Interviewer: What surface does the binder cover?

Designer: The target is a STAS domain-containing protein from Hymenobacter. The binder, a nanobody, covers a strand edge and the largely hydrophobic helices and loops beside it. All structures are predicted, and every binding outcome is computed from them rather than measured.

Interviewer: The target sequence is: MSATLNSVGTSRPAISALTPIDLDTVDAIQAIRTLAQQPEHARSNFLVDCSQLKCLRSLGVSYVVSQLLLLHQSGSGVWLCNVSPVLKRCLKLLRLDSLFRSV

The starting nanobody is: QVQLVETGGGLVQAGGSLRLSCAASGNTSSINITGWFRQAPGKQRELVAAIATDGRTNYADSVKGRFTISRDNTKGSVYLQMNSLKPEDTAVYYCAAARDSGRFVIVEYWGRGTQVTVSS

Modelled complex:
């Protein structure tokens, strides 16, 4: 499902590109602003590779989750790959990983 | 506990076609999106196309009109039909299985990849 492209409140065009984001080098606000300066892809999707995130260890899981939520609330889709077991459990406890069918 | 196996890659001349297949085994009950990513040497991995279990599809702009993703519900296999291939399409193509949590699409499994090479 492309729910991240068709997020709550706004109809979105189909995925045009995934913009890779390294949360160890940029924060969500910087990523959102950079994307907004590109006229054709202002509502593109973000791809966050969660393997070996130093900010997860140094700033904690709450920082990472807040960054992911900021990306999501910007109206863009958010794809996560290589989600660590710790981060996965946190997303589940916060009910951010709801199963597709029950909603 | 899910294994993804890609087949169908190879060498093809520009303008030609290939059909990639992704077979999933194991417990797929939590997987509701299957997608194709590609990665050329020295470049970042990019989404090519995705299909949800309810049939909805999405495509990267660079492949719209040339590539078609589909699902065989009887076999559970996902296919990527690639037409009008260009040298720029040369990459390793990865099948990915993901769960849409309502807020995030979480890629949980990757295949080993299959090489697609498009010669001019």

Designer: Numbering is sequential along each chain, without an antibody scheme. Residues are the nanobody's unless I say target. Each mutant is made from, and compared with, the best design so far, the incumbent.

Interviewer: What happens to binding if we go with G102R?

Designer: It's predicted to be roughly unchanged, so the incumbent stays. This CDR3 glycine grazes target S98. Arginine rests against target S102 in a shifted pose, but nearby target R101 may repel it and offset any gain.

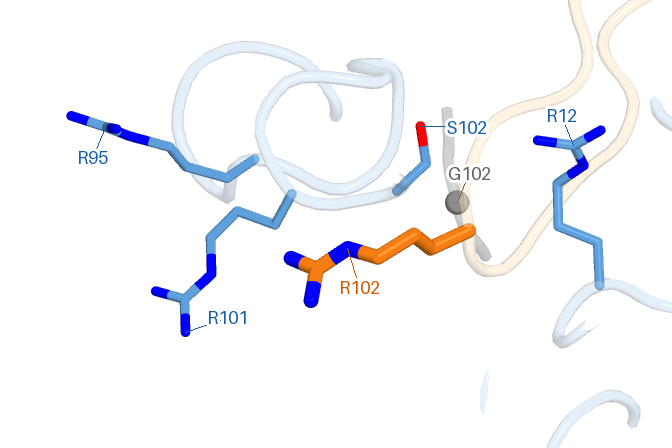
G102R with target R12, R101 and S102, showing the old side chain in gray, the new in orange and target residues in blue. Here and below, any dashes link polar atoms that lie close in one sampled model; the text follows the consensus of the predictions, so the two can differ.

Interviewer: What is the expected effect of N32L+A52T?

Designer: It's expected to diminish binding. Neither N32 in CDR1 nor A52 in CDR2 steadily touches the target, and the mutant can't be placed reliably, so contacts don't explain the loss.

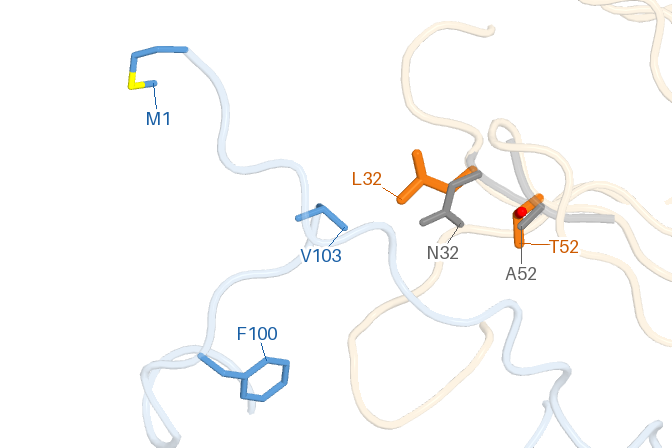
N32L+A52T with target M1, F100 and V103.

Interviewer: Is Y59R likely to be harmful?

Designer: No, it's predicted to be neutral, and we keep the incumbent. This CDR2 tyrosine only brushes target I15 and S16, and arginine just reaches target S16.

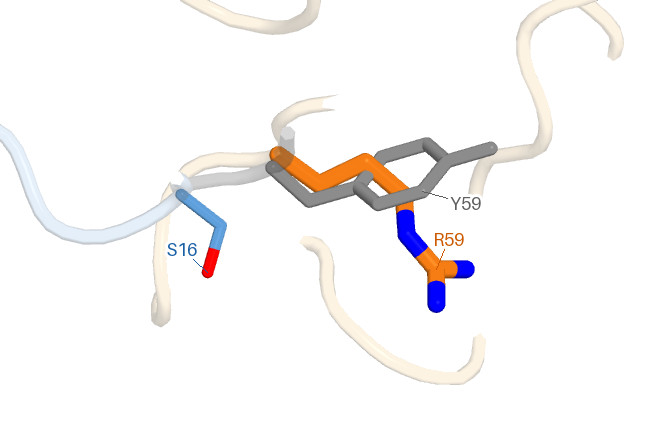
Y59R with target S16, the old binder overlaid on the new pose.

Interviewer: Does S30R+Y59F+D100T favor binding or disfavor it?

Designer: The prediction disfavors it. S30 in CDR1 has no steady partner, Y59 is peripheral, and D100 in CDR3 lies against target M1. With no dependable pose for the mutant, the cause stays open.

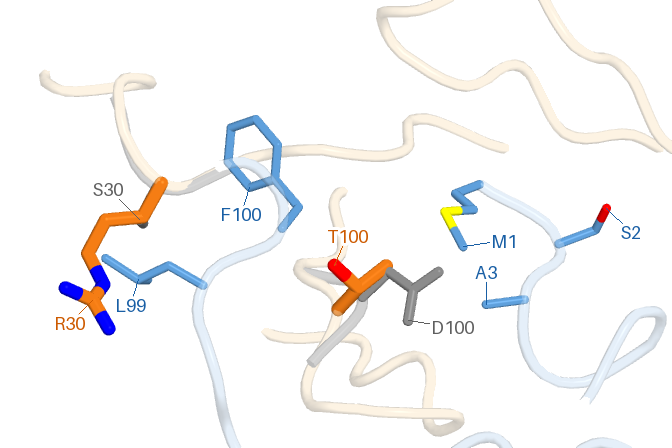
S30R+D100T with target M1, L99 and F100, the mutant overlaid on the earlier pose.

Interviewer: Y59K: good idea or bad idea?

Designer: Neither; modelled binding holds steady, as does the incumbent. Lysine skims target A17 instead of target I15 and S16. As the pose moves, N58 gains a hydrogen bond to the target S16 backbone, while framework F37 and Q44 leave target L18 and P20, perhaps an even trade.

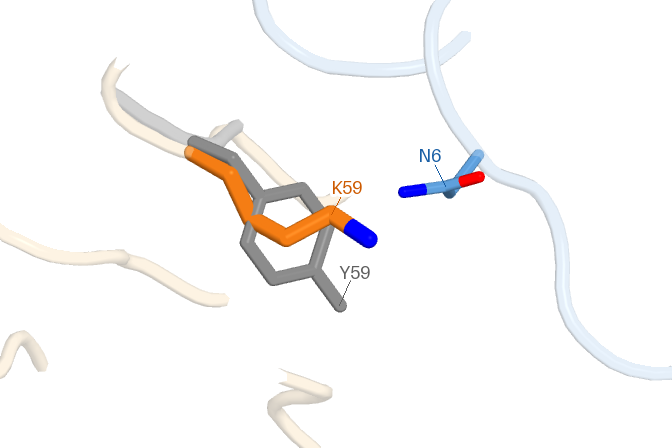
Y59K with target N6, the old binder overlaid on the new pose.

Interviewer: Should I prioritize I33L+S101N+V105L?

Designer: No, predicted binding falls sharply. I33 in CDR1 grazes target W79. In CDR3, S101 hydrogen-bonds to the target L96 backbone, and V105 pairs backbones with target V78 and L80. Leucine favors strands less than valine does and might disturb that pairing, but the mutant's pose is uncertain and no mutation is isolated.

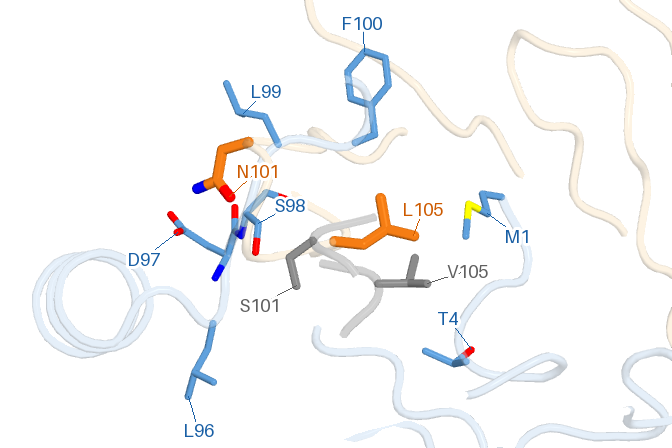
S101N+V105L with target L96, D97 and S98, the mutant overlaid on the earlier pose.

Interviewer: What happens with R103Y?

Designer: Predicted binding improves greatly, making this the incumbent. Both residues at this CDR3 position lie against target H72 and L96 and hydrogen-bond through their backbone to that histidine. The pose shifts but the partners stay, so I infer that an aromatic ring fits them better than a flexible, charged chain.

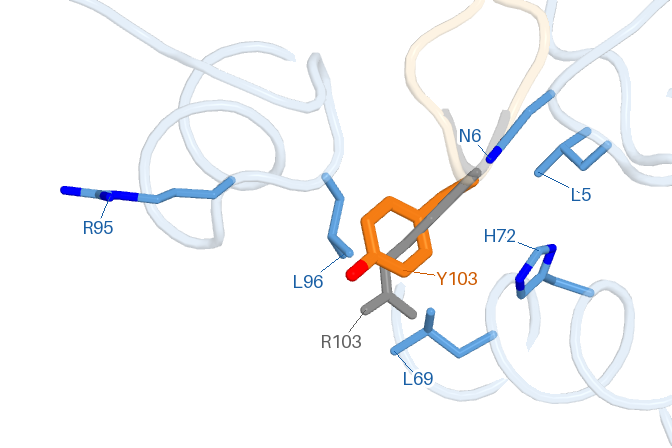
R103Y with target L69, H72 and L96.

Interviewer: In short, what should I expect from I33M?

Designer: No real effect is expected, so isoleucine stays. Methionine turns a glancing contact with target W79 into proper packing, but F37, Q44 and N58 lose contacts with target L18, P20 and I15, possibly cancelling the benefit.

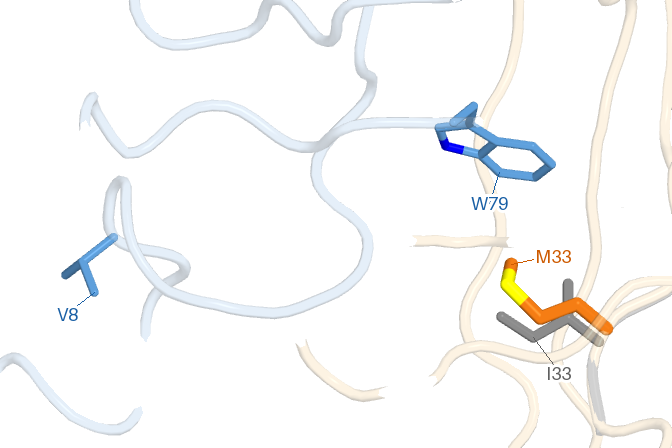
I33M with target V8 and W79.

Interviewer: Is R99H+V107L likely to hurt?

Designer: Yes, it's predicted to be harmful. Both CDR3 positions keep their contacts: 99 with target D97, and 107 with target W79, L80 and C81. Elsewhere, E108 gains a salt bridge to target K88 and N58 leaves target I15. None of that clearly explains the drop.

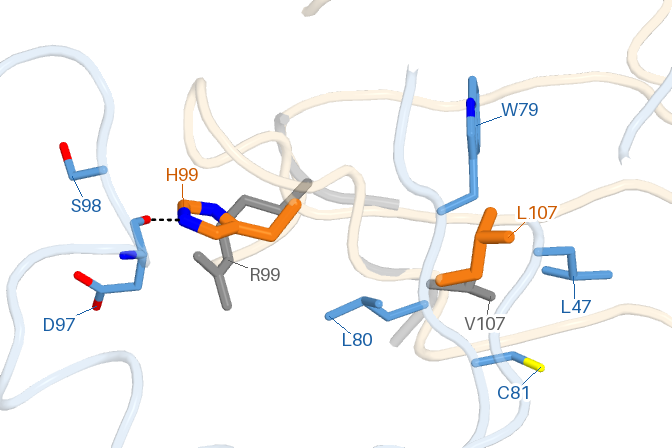
R99H+V107L with target W79, C81 and D97.

Interviewer: Does I33L+D100G favor binding or disfavor it?

Designer: It's computed to disfavor it strongly. I33 hardly reaches target W79, D100 now lacks a steady partner, and the mutant has no trustworthy pose. Glycine might loosen CDR3, but that is conjecture.

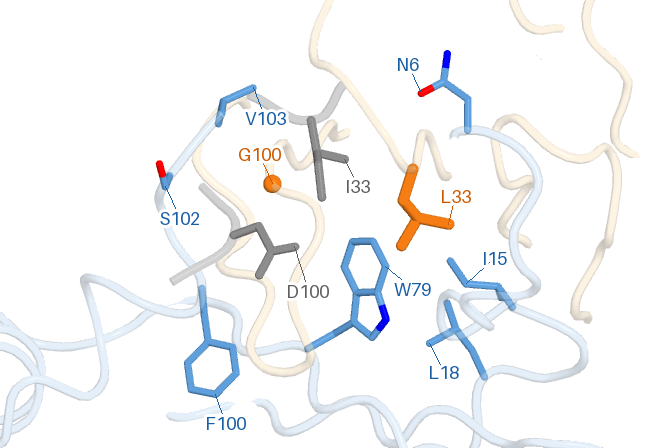
I33L+D100G with target W79, F100 and S102.

Interviewer: Is Y59H+R99D+D100G a good idea or a bad one?

Designer: A bad one; predicted binding drops. Position 59 stays peripheral and 100 unengaged. D99 trades arginine's hydrogen bond to the target D97 backbone for a salt bridge with target R95, while S101 and Y103 lose hold of target L96. Loosening that loop contact plausibly outweighs the new charge pair.

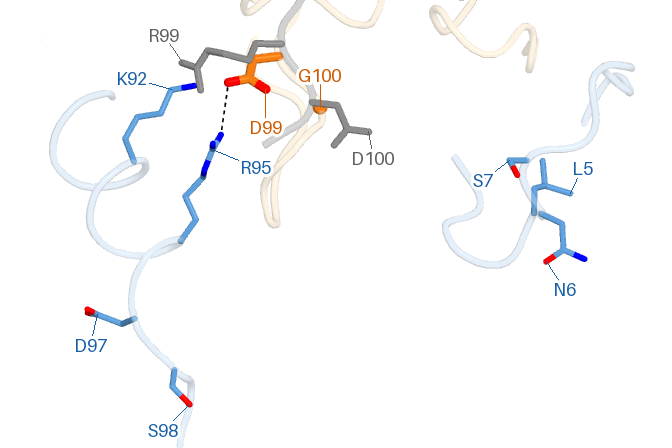
R99D+D100G with target R95, D97 and S98.

Interviewer: Should I put D100S+Y103R+F104L high on my list?

Designer: No, modelled binding falls steeply, with no reliable pose. D100 has no steady contact to lose, but Y103R undoes the earlier gain, and F104 nestles among target L68, L69, V78, L80 and L96. Leucine may underfill that pocket.

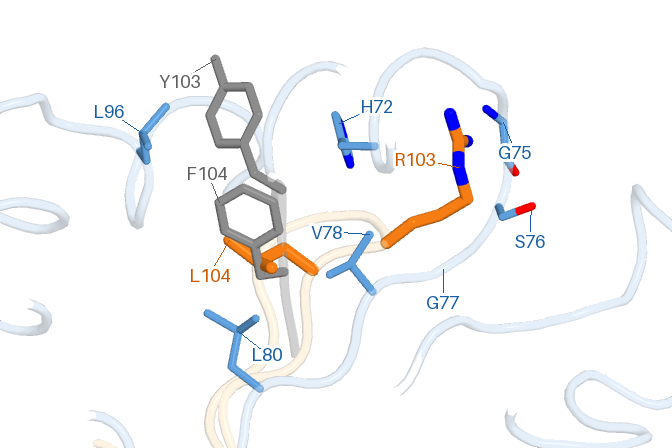
Y103R+F104L with target H72, V78, L80 and L96.

Interviewer: What happens if we go with S101T+G102R?

Designer: Predicted binding improves, and both mutations enter the incumbent. T101 keeps the hydrogen bond to target L96, loses a backbone bond to target L99 and adds packing against target S98. R102, like the glycine, makes only light contacts, while D100 gains a backbone bond to target F100. Threonine's extra methyl may help, but G102R was neutral in a different background, so credit is uncertain.

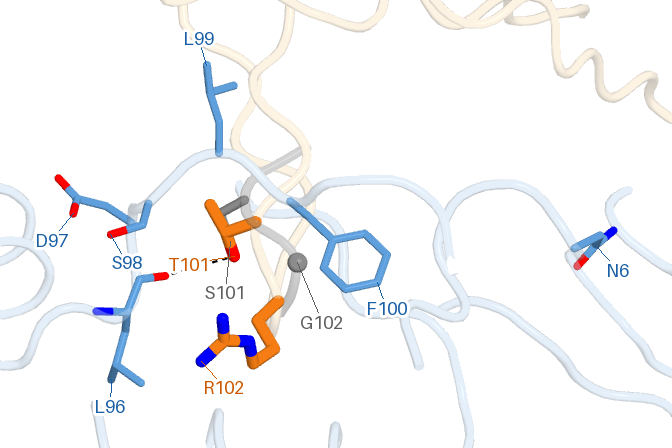
S101T+G102R with target L96, D97, S98 and F100.

Interviewer: What is the expected effect of Y103R+F104L?

Designer: It's expected to diminish binding greatly, and the pose becomes uncertain. D100 is untouched here, so replacing the rings beside target H72 and L96 is enough for a large loss, though F104L's own share is unknown.

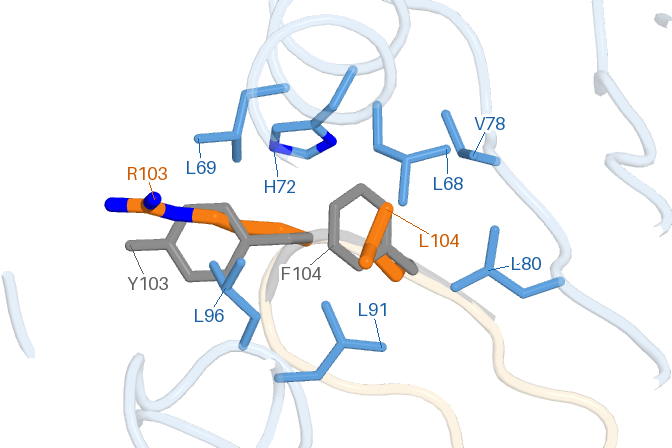
Y103R+F104L with target L68, L69, H72 and L96.

Interviewer: Is R56A+Y103P+I106W likely to be harmful?

Designer: Yes, severely, by prediction. R56 in CDR2 grazes target L5, and I106 in CDR3 lightly touches target L80, V83, L91 and D97. Tryptophan might crowd that space, and proline might break Y103's backbone bond to target H72, but there is no credible pose to check.

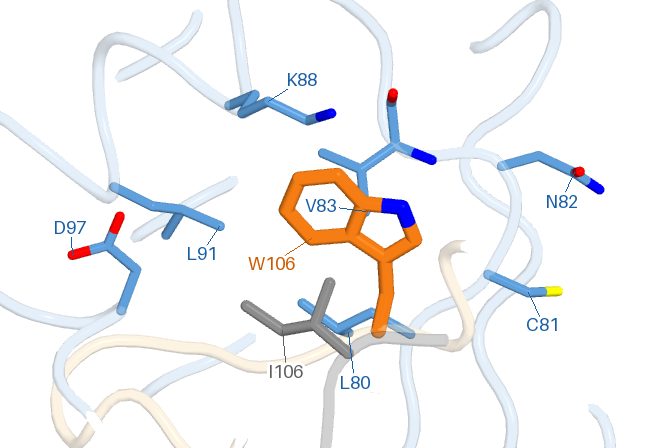
I106W with target L80, V83, L91 and D97, the mutant overlaid on the earlier pose.

Interviewer: Does S30R+Y103P favor binding or disfavor it?

Designer: The prediction strongly disfavors it. R30 loses serine's faint contact with target L99. P103 still lies against target H72 and L96, but the backbone hydrogen bond disappears, and F37 leaves target L18 and W79. Proline, lacking both an amide hydrogen and an aromatic ring, is the likelier cause.

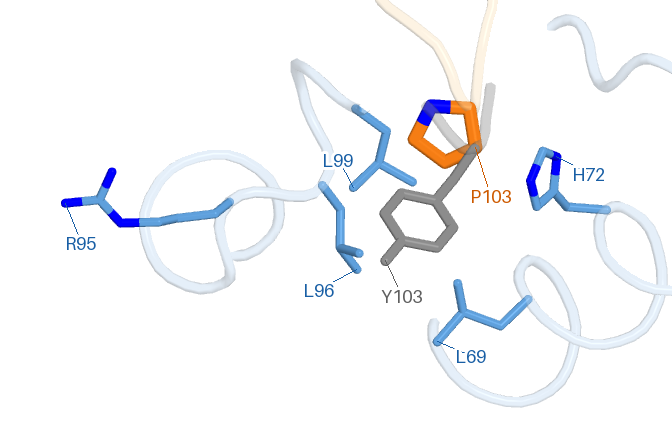
Y103P with target L69, H72 and L96.

Interviewer: I33L+N58D+V107L: good idea or bad?

Designer: Good; predicted affinity rises, and this becomes the incumbent. Position 33 moves from target L5 to target W79. D58 in CDR2 also leaves target L5, adding packing with target A14 and a hydrogen bond to the target I15 backbone. L107 keeps valine's contacts and adds packing against target L80. The fit seems snugger, but both leucines also appear in losing mutants, so no single mutation earns the credit.

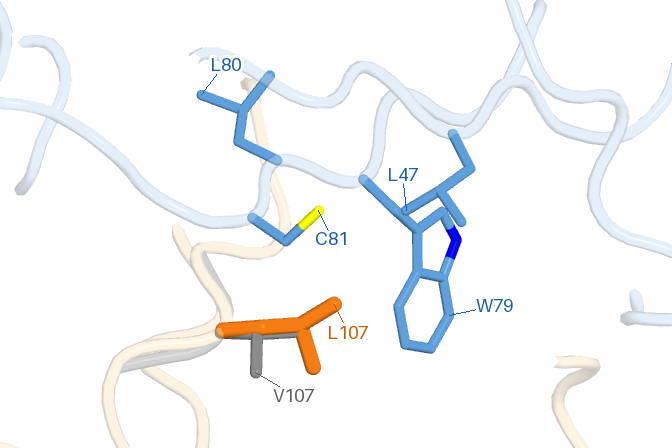
V107L with target L47, W79, L80 and C81.

Interviewer: Should I prioritize R102Q+Y103W+V105I?

Designer: No particular reason; computed binding is about the same, and the incumbent stays. Q102 hydrogen-bonds to target S98, which arginine only brushes. W103 keeps tyrosine's contacts and reaches target L69. I105 keeps the strand pairing but loses target R12. Added contacts need not bring a net gain.

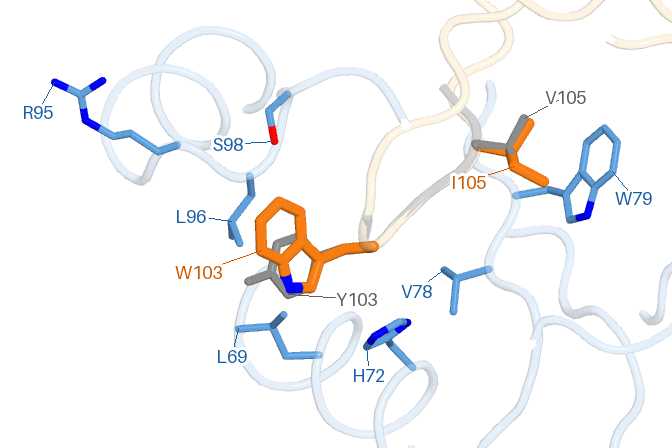
Y103W+V105I with target L69, H72, V78 and W79.

Interviewer: Which design is best overall?

Designer: The one carrying I33L+N58D+S101T+G102R+Y103 from the R103Y mutant, together with V107L. It's predicted to bind far better than the start, with a confidently modelled interface.

Its sequence is: QVQLVETGGGLVQAGGSLRLSCAASGNTSSINLTGWFRQAPGKQRELVAAIATDGRTDYADSVKGRFTISRDNTKGSVYLQMNSLKPEDTAVYYCAAARDTRYFVILEYWGRGTQVTVSS

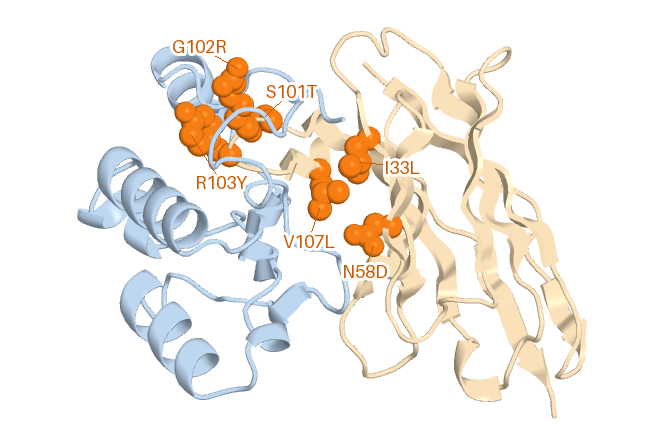
The final complex, with the target pale blue, the binder pale orange and side chains that differ from the start as orange spheres.

Interviewer: So what does this target want from a binder?

Designer: The predictions favor a CDR3 that pairs backbones with the strand at target V78 and L80, using aliphatic side chains at 105 and 107 to cover target W79 and C81. They favor an aromatic at 103 against target H72 and L96, the clearest single gain, and phenylalanine at 104 in the neighboring hydrophobic pocket.

Around that core, the best model has arginine at 99 and a small hydroxyl side chain at 101 bonding to the backbone of target D97 and L96, with D100 and E108 forming salt bridges to target R12 and K88. L33, D58 and framework F37 and L47 cover the patch around target I15, L18 and W79. Position 59 seems to offer little.

The predictions argue against arginine or proline at 103. Shrinking F104 or replacing R99 or D100 also looks risky, although those warnings, like the one about proline, come only from combined mutations.